Q: The target is a DUF6922 domain-containing protein: MDGRYKIPVWLYSLFWDVNPREVDLSRNSTLVIERVLNEGDQKALKWLFRTYTEDEIRQAVLHSRSLSLKTARCWQNYFNLKEEAMRCFGMYSTGPATSYSPEL

The starting antibody Fv, numbered sequentially along each chain, is: VH: EVQLVQSGAEVKKPGASVKVSCKASGYNFIYNPVHWVRQAPGQGLEWIGGIFPLIDLPVYRRKFQGRVTMTADTSTSTVYMELSSLRSEDTAVYYCARRLPPIGFDVWGQGTLVTVSS VL: DVQVTQSPSSLSASVGDRVTITCRSSQSPPRRFSNYPYSWYLHKPGKAPQLLIYEVSYRASGVPDRFSGSGSGTDFTLTISSLQPEDFATYYCMQGYDSTATFGQGTKVEIK

Computed backbone of the complex, before any changes:
Amino acid sequence: MDGRYKIPVWLYSLFWDVNPREVDLSRNSTLVIERVLNEGDQKALKWLFRTYTEDEIRQAVLHSRSLSLKTARCWQNYFNLKEEAMRCFGMYSTGPATSYSPEL
Amino acid sequence: EVQLVQSGAEVKKPGASVKVSCKASGYNFIYNPVHWVRQAPGQGLEWIGGIFPLIDLPVYRRKFQGRVTMTADTSTSTVYMELSSLRSEDTAVYYCARRLPPIGFDVWGQGTLVTVSS
Amino acid sequence: DVQVTQSPSSLSASVGDRVTITCRSSQSPPRRFSNYPYSWYLHKPGKAPQLLIYEVSYRASGVPDRFSGSGSGTDFTLTISSLQPEDFATYYCMQGYDSTATFGQGTKVEIK
Repeated sequence: MDGRYKIPVWLYSLFWDVNPREVDLSRNSTLVIERVLNEGDQKALKWLFRTYTEDEIRQAVLHSRSLSLKTARCWQNYFNLKEEAMRCFGMYSTGPATSYSPEL
Repeated sequence: EVQLVQSGAEVKKPGASVKVSCKASGYNFIYNPVHWVRQAPGQGLEWIGGIFPLIDLPVYRRKFQGRVTMTADTSTSTVYMELSSLRSEDTAVYYCARRLPPIGFDVWGQGTLVTVSS
Repeated sequence: DVQVTQSPSSLSASVGDRVTITCRSSQSPPRRFSNYPYSWYLHKPGKAPQLLIYEVSYRASGVPDRFSGSGSGTDFTLTISSLQPEDFATYYCMQGYDSTATFGQGTKVEIK
């Protein structure tokens, strides 16, 4: 029963800064979503979209302070979001214009 | 300019399969899902399913589950839809379309006529 | 499964008429961050469908301002304020949520 709210063992390497056995998919959803969006491979991203609704993922994208610029641009495009609606772009705005490229 | 260009018309017998291609250009292919919608003669638009190439994640309408497979080839920026166990009621024009959640289908292919006849 | 009922199935109208087409969804999608995920498409024989309205009321690029959308909850409406010759077509509503899509059955707008 409780195992269905735990991250799978094959994702443990993404949670190097916490005890991954203590990560709860419901209580720690923001951490899980942000980490997989930032660091996850194709398999991890597939799992993420099967585990959370698009609305839950979209909410994390809008409100996260910790998405990398590359990640932020990727999901901005996917969800067709305005830059000013995304909190993470406020974290980049302190100087010269951002020259980030989503080529990867 | 964003474009979706589909393969040509197909004529098939009942029980066969058909595979329709949809080549994307003018945007970064992997970042937007491509979906498939069909219109049978005298009928409305019917959503079939889609695929998100970045994560190789298909979604299918329940009616088509088990008969449809959608794949993406990132090296050619092409999405494929394969429909198996064809019946005469599968005769339709099949469209691919780019999905922008939550907006909908902003760019459409030209359509591919698939005719299933004995 | 979501069902979307569109009315009328067809209508006859003259150039200059005001036309209203209505859709009703069997389920209201969640309103968390944006307008309802309701869109409208124009479809003419031999051509691909064309997006007209998205997120209830926003016009797609290049769509004339005679097209407008409204709605909330389960009901949503397309209005053409003054019908033009190029507007005789079949119109479809759609509810798109969580990677799925459901079209209404369509409304054929014909010249009277």

A: Every structure and binding outcome here comes from computation, not from experimental measurement.

Q: What does heavy-chain L54V do?

A: Predicted binding is weaker. Valine shortens this CDR-H2 side chain, but neither design has a reliably modelled pose, so no particular contact can be blamed. The start remains the reference, the best design so far, on which each mutant is built and against which it is compared.

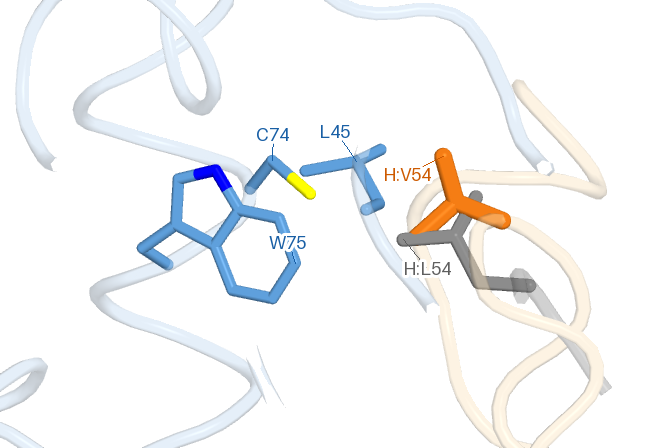
Heavy-chain L54V, with the old side chain gray, the new one orange, and target Leu45, Cys74 and Trp75 blue. Only one of the repeated predictions is pictured each time, with dashes for its possible hydrogen bonds; a bond that most other predictions lack is treated as absent in the text.

Q: And heavy-chain F52D, in the same loop?

A: It comes out behind in the prediction. A small, charged group replaces an aromatic ring, and the binder's placement stays uncertain.

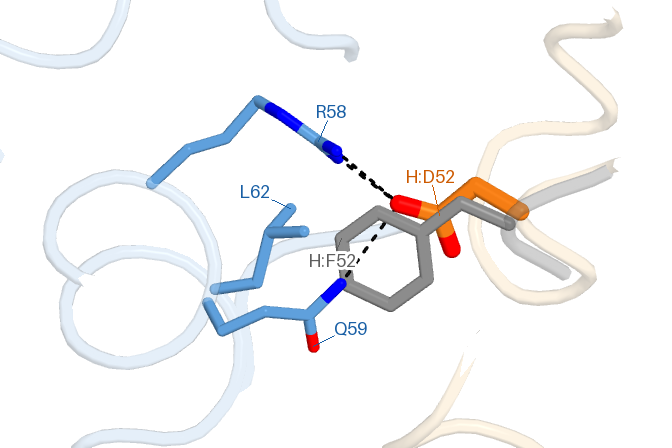
Heavy-chain F52D with target Arg58, Gln59 and Leu62, the old binder laid onto the new pose.

Q: How does heavy-chain D56G fare?

A: This is a predicted loss. Glycine removes a negative charge and allows CDR-H2 more flexibility, though without a dependable pose the cause is unclear.

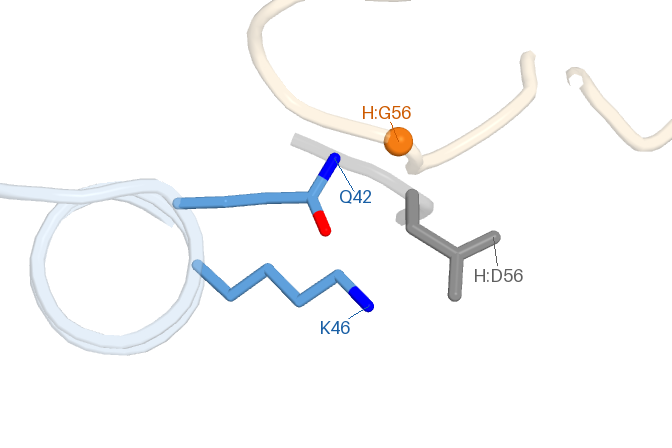
Heavy-chain D56G with target Gln42 and Lys46.

Q: What about heavy-chain F52L?

A: The mutant is expected to be a weaker binder. Leucine keeps the position hydrophobic with less bulk, yet the complex remains poorly defined.

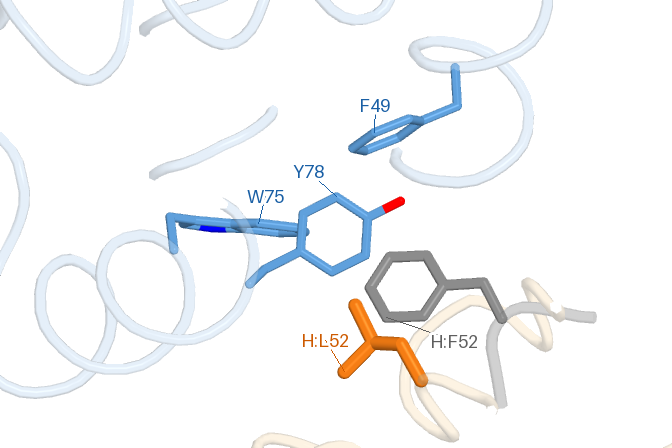
Heavy-chain F52L with target Phe49, Trp75 and Tyr78.

Q: What happens with heavy-chain L57Y?

A: It is predicted to be harmful. Tyrosine brings a ring and a hydroxyl to CDR-H2, but there are no trustworthy contacts to explain the result.

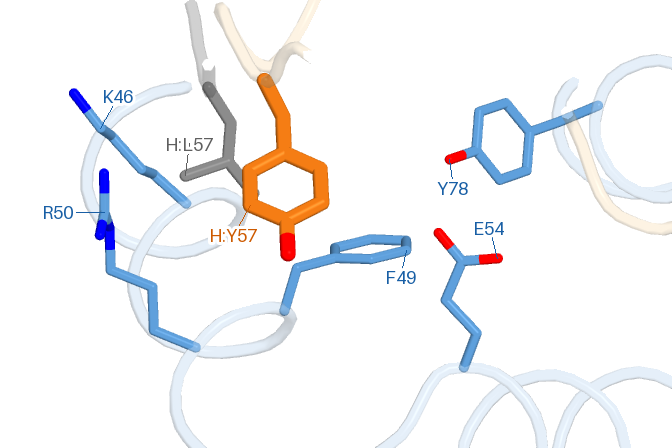
Heavy-chain L57Y with target Lys46, Phe49 and Arg50.

Q: And heavy-chain P33G, in CDR-H1?

A: Predicted binding is weaker, so the start is still the reference. Trading rigid proline for glycine may loosen the loop, although the pose is too uncertain to tell.

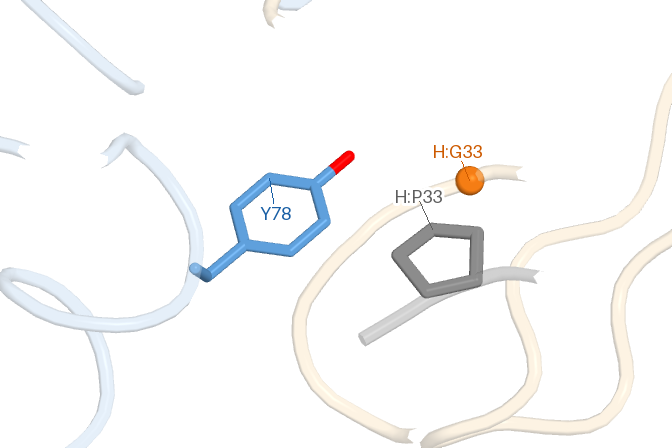
Heavy-chain P33G with target Tyr78.

Q: What does heavy-chain F52I do?

A: It brings a large predicted gain and becomes the reference. The binder now has a well-defined pose, with heavy-chain Ile52 nestled against the target's helical residues Phe49 and Tyr78. Phenylalanine and leucine are also hydrophobic and give no such pose, so shape probably matters: isoleucine branches close to the backbone, which may suit this aromatic surface.

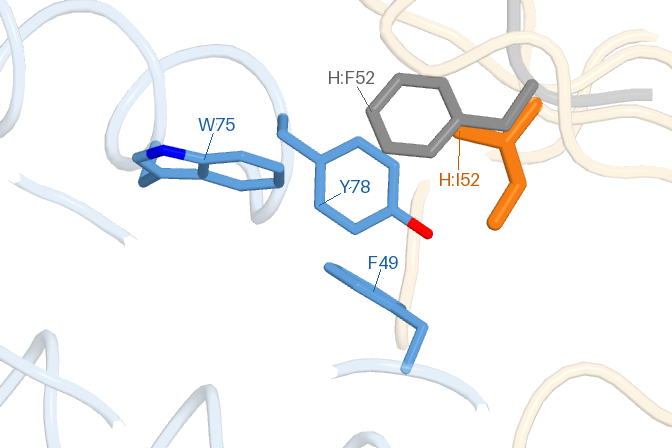
Heavy-chain F52I with target Phe49, Trp75 and Tyr78.

Q: How about heavy-chain P101Y, in CDR-H3?

A: It comes out ahead in the prediction and is carried forward. Proline rests on target Tyr78, whereas tyrosine lies against target Arg58 and Phe79, and its backbone hydrogen-bonds to Asn80. Target Glu54 also gains a salt bridge with heavy-chain Arg99 and a backbone hydrogen bond with light-chain Asp98. The benefit may therefore come from the loops settling differently as well as from the ring.

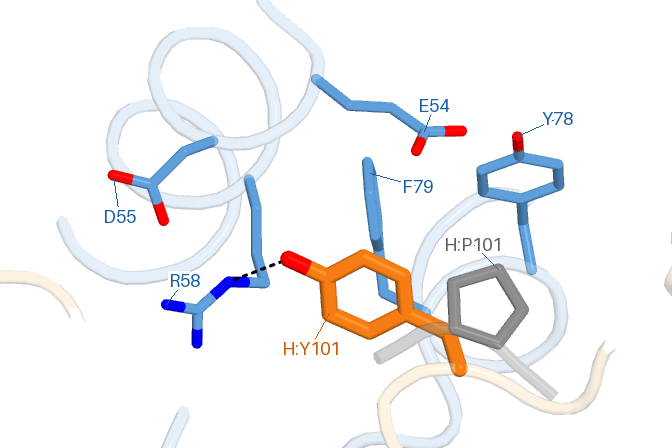
Heavy-chain P101Y with target Glu54, Arg58, Tyr78 and Phe79.

Q: And next door, heavy-chain L100Y?

A: Predicted binding is about the same, and the reference stays. Both side chains touch target Asn80. Tyrosine adds a hydrogen bond to it, which may merely replace one made with water.

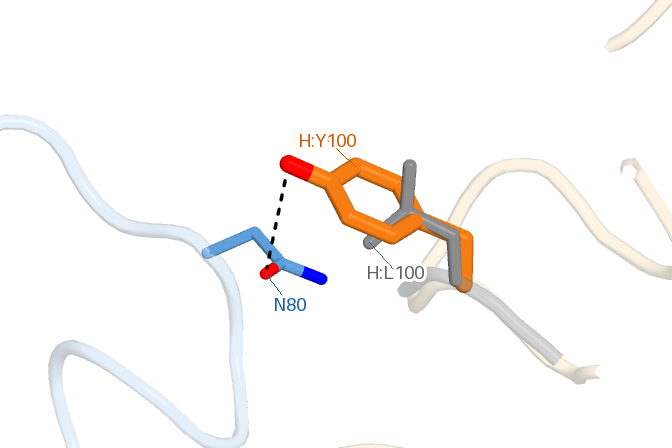
Heavy-chain L100Y with target Asn80.

Q: What comes of heavy-chain Y101F/light-chain S99K?

A: This mutant is expected to be a stronger binder, and both substitutions enter the reference. Heavy-chain Phe101 keeps tyrosine's contacts and also meets target Glu54. In CDR-L3, light-chain Lys99 gives up serine's hydrogen bond to Glu54, instead lying along target Phe49 and Glu54 and bonding to the Phe49 backbone. Its positive charge might offset light-chain Asp98, now close to the similarly charged Glu54. Neither substitution can be credited alone.

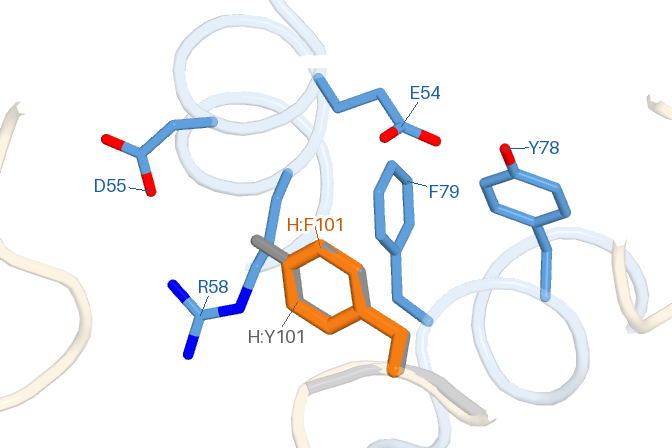
Heavy-chain Y101F with target Glu54, Arg58 and Phe79.

Q: And heavy-chain L54M/light-chain K99Y?

A: The pair is a predicted loss and is dropped. Methionine touches target Cys74, Trp75 and Tyr78 just as leucine does. Tyrosine stays against target Phe49 and Glu54, but the hydrogen bond moves from the Phe49 backbone to that of Glu54. Light-chain Asp98 no longer holds its charge near Glu54, which would normally help, so the contacts do not readily explain the outcome.

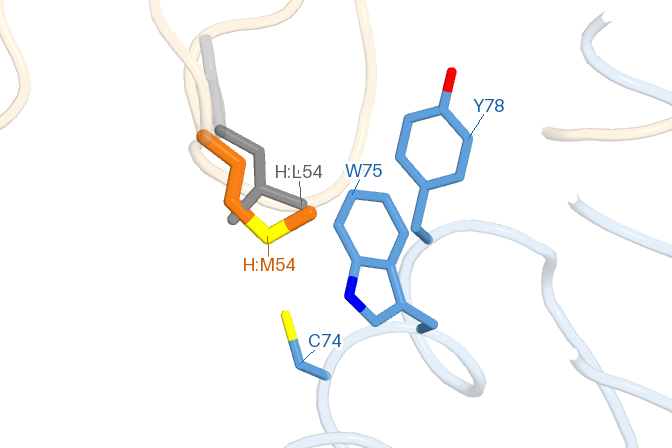
Heavy-chain L54M with target Cys74, Trp75 and Tyr78.

Q: What about light-chain P30L/D98N?

A: The prediction is essentially level, so neither is kept. In CDR-L1, leucine reaches target Asp55, where proline makes no lasting contact. Asparagine preserves aspartate's contact with target Thr53 and its hydrogen bond to the Glu54 backbone while removing the like-charge pairing. That repulsion seems to cost little.

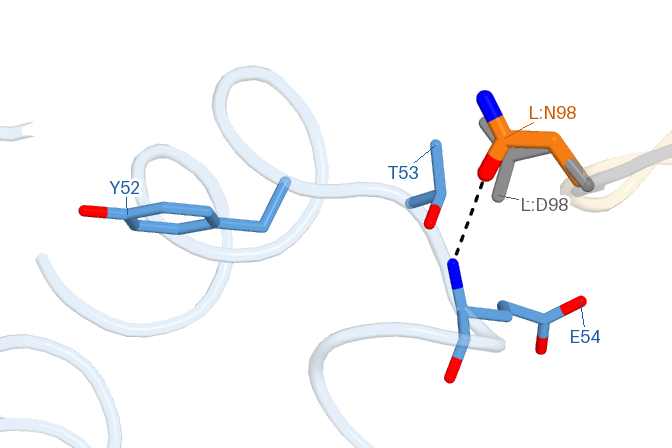
Light-chain D98N with target Tyr52, Thr53 and Glu54.

Q: How does heavy-chain D56Q/L100H fare?

A: It is predicted to be harmless, without displacing the reference. Glutamine trades the salt bridge with target Lys46 for a backbone hydrogen bond to that residue and contact with Gln42. Histidine, like leucine, touches target Asn80. Elsewhere, heavy-chain Tyr31 picks up target Tyr78, while heavy-chain Phe101 loses its hydrogen bond to Asn80. These changes may roughly cancel.

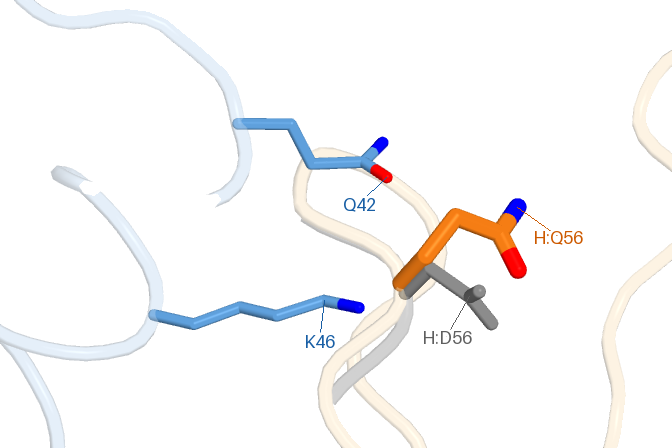
Heavy-chain D56Q with target Gln42 and Lys46.

Q: And heavy-chain F101I?

A: Predicted binding hardly moves, and phenylalanine stays. Isoleucine keeps target Phe79 and adds Tyr78, but gives up Glu54, Arg58 and the bond to Asn80. Heavy-chain Leu100 also leaves Asn80. An aromatic ring appears dispensable here.

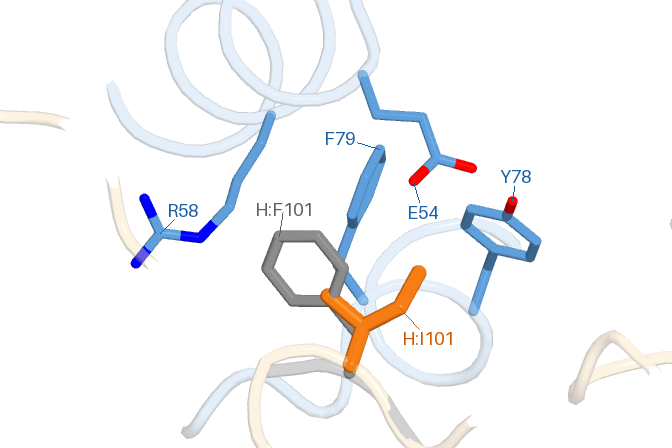
Heavy-chain F101I with target Glu54, Arg58, Tyr78 and Phe79.

Q: What does light-chain F33K do?

A: It is neutral in the prediction and is not adopted. This CDR-L1 phenylalanine leans on target Arg58, whereas lysine finds no consistent partner. Either that contact is minor, or a new one between heavy-chain Tyr31 and target Tyr78 compensates.

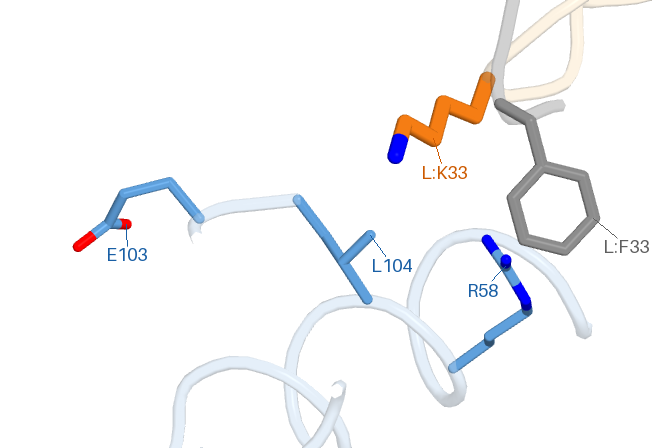
Light-chain F33K with target Arg58, Glu103 and Leu104.

Q: How about heavy-chain L54H?

A: Predicted binding is far weaker, so leucine stays. Histidine still touches target Trp75 and Tyr78 but loses Cys74. A flat, polar ring probably fits this hydrophobic patch poorly. Valine and the methionine-containing mutant also fall behind, which suggests that leucine's shape counts along with its nonpolar character.

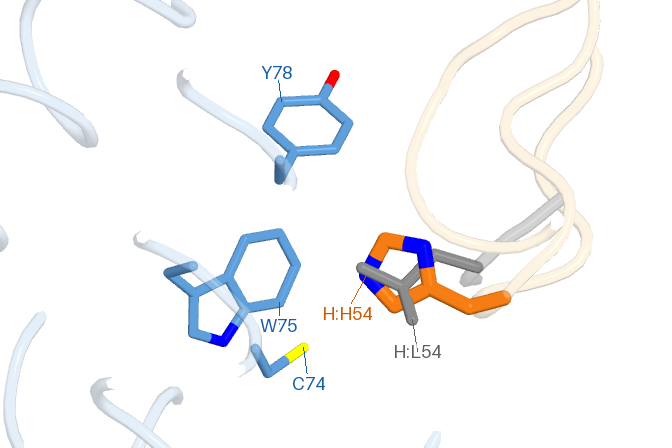
Heavy-chain L54H with target Cys74, Trp75 and Tyr78.

Q: And heavy-chain I55Q?

A: This is a large predicted loss, and the reference holds. Isoleucine sits against target Leu45 and Phe49; with glutamine, the binder can no longer be placed reliably. A likely reason is the cost of burying a polar amide against nonpolar side chains.

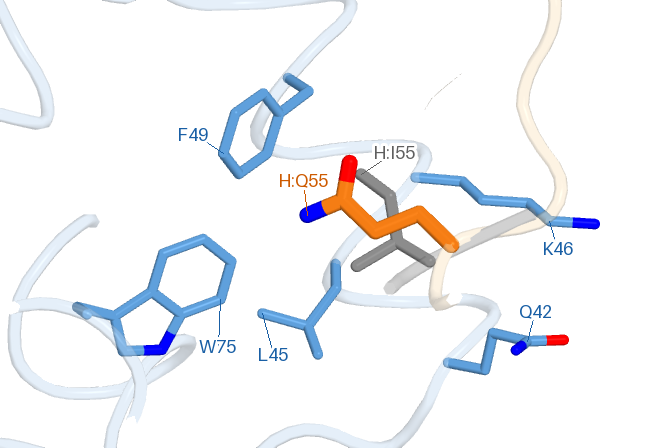
Heavy-chain I55Q with target Leu45, Phe49 and Trp75, the mutant laid onto the reference's pose.

Q: What happens with heavy-chain P53I/F101S?

A: The mutant comes out about even in the prediction and is not retained. Neither proline nor isoleucine at heavy-chain position 53 steadily engages the target, and serine only grazes target Phe79 and Asn80. Heavy-chain Arg99 loses its salt bridge with target Glu54 and its hydrogen bond to Tyr78. In possible compensation, light-chain Lys99 bonds to the target Tyr52 backbone, and light-chain Asp98 no longer has its charge close to Glu54. The contacts only partly explain so small an effect.

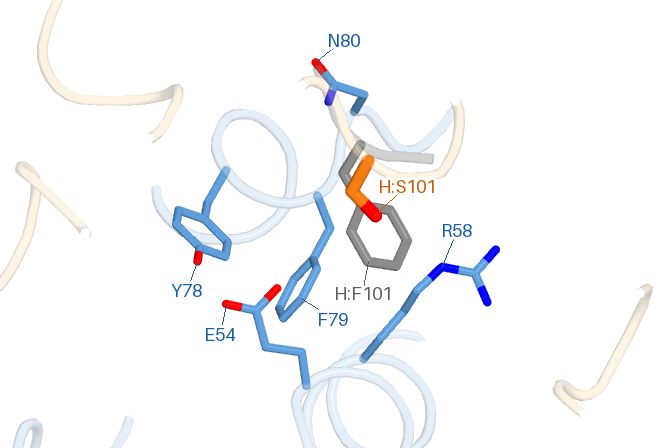
Heavy-chain F101S with target Glu54, Arg58, Phe79 and Asn80.

Q: Which design is best overall?

A: The one carrying heavy-chain F52I/P101F and light-chain S99K. It has a confidently modelled interface and is expected to be a far stronger binder than the start.

Its sequence is: VH: EVQLVQSGAEVKKPGASVKVSCKASGYNFIYNPVHWVRQAPGQGLEWIGGIIPLIDLPVYRRKFQGRVTMTADTSTSTVYMELSSLRSEDTAVYYCARRLFPIGFDVWGQGTLVTVSS VL: DVQVTQSPSSLSASVGDRVTITCRSSQSPPRRFSNYPYSWYLHKPGKAPQLLIYEVSYRASGVPDRFSGSGSGTDFTLTISSLQPEDFATYYCMQGYDKTATFGQGTKVEIK

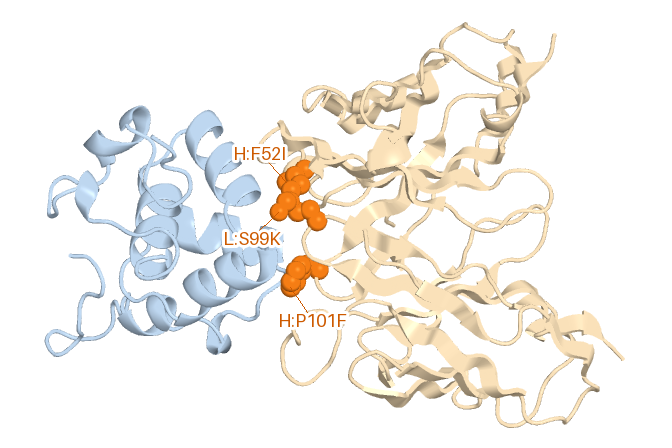
The whole final complex, with the target pale blue, the binder pale orange and the side chains that differ from the start as orange spheres.

Q: What does this target want from a binder?

A: The predictions favor branched, nonpolar CDR-H2 side chains against the helical surface formed by target Leu45, Phe49, Cys74, Trp75 and Tyr78. Heavy-chain Ile52, Leu54 and Ile55 appear to carry the interface, since the largest effects fall at these positions.

Beside that core, the predictions favor replacing heavy-chain Pro101 near target Phe79. Phenylalanine there, paired with light-chain Lys99 along target Phe49 and Glu54, does well, although mutants with isoleucine or serine in place of that phenylalanine keep pace. Heavy-chain position 100 and light-chain positions 30, 33 and 98 tolerate the substitutions tried, and extra contacts there bring no clear predicted gain.

They disfavor polar or charged residues at heavy-chain positions 52, 54 and 55, and even similar hydrophobic residues are not safely interchangeable. Glycine at heavy-chain position 33 or 56 and tyrosine at 57 also look worth avoiding, though that evidence comes only from designs with uncertain poses.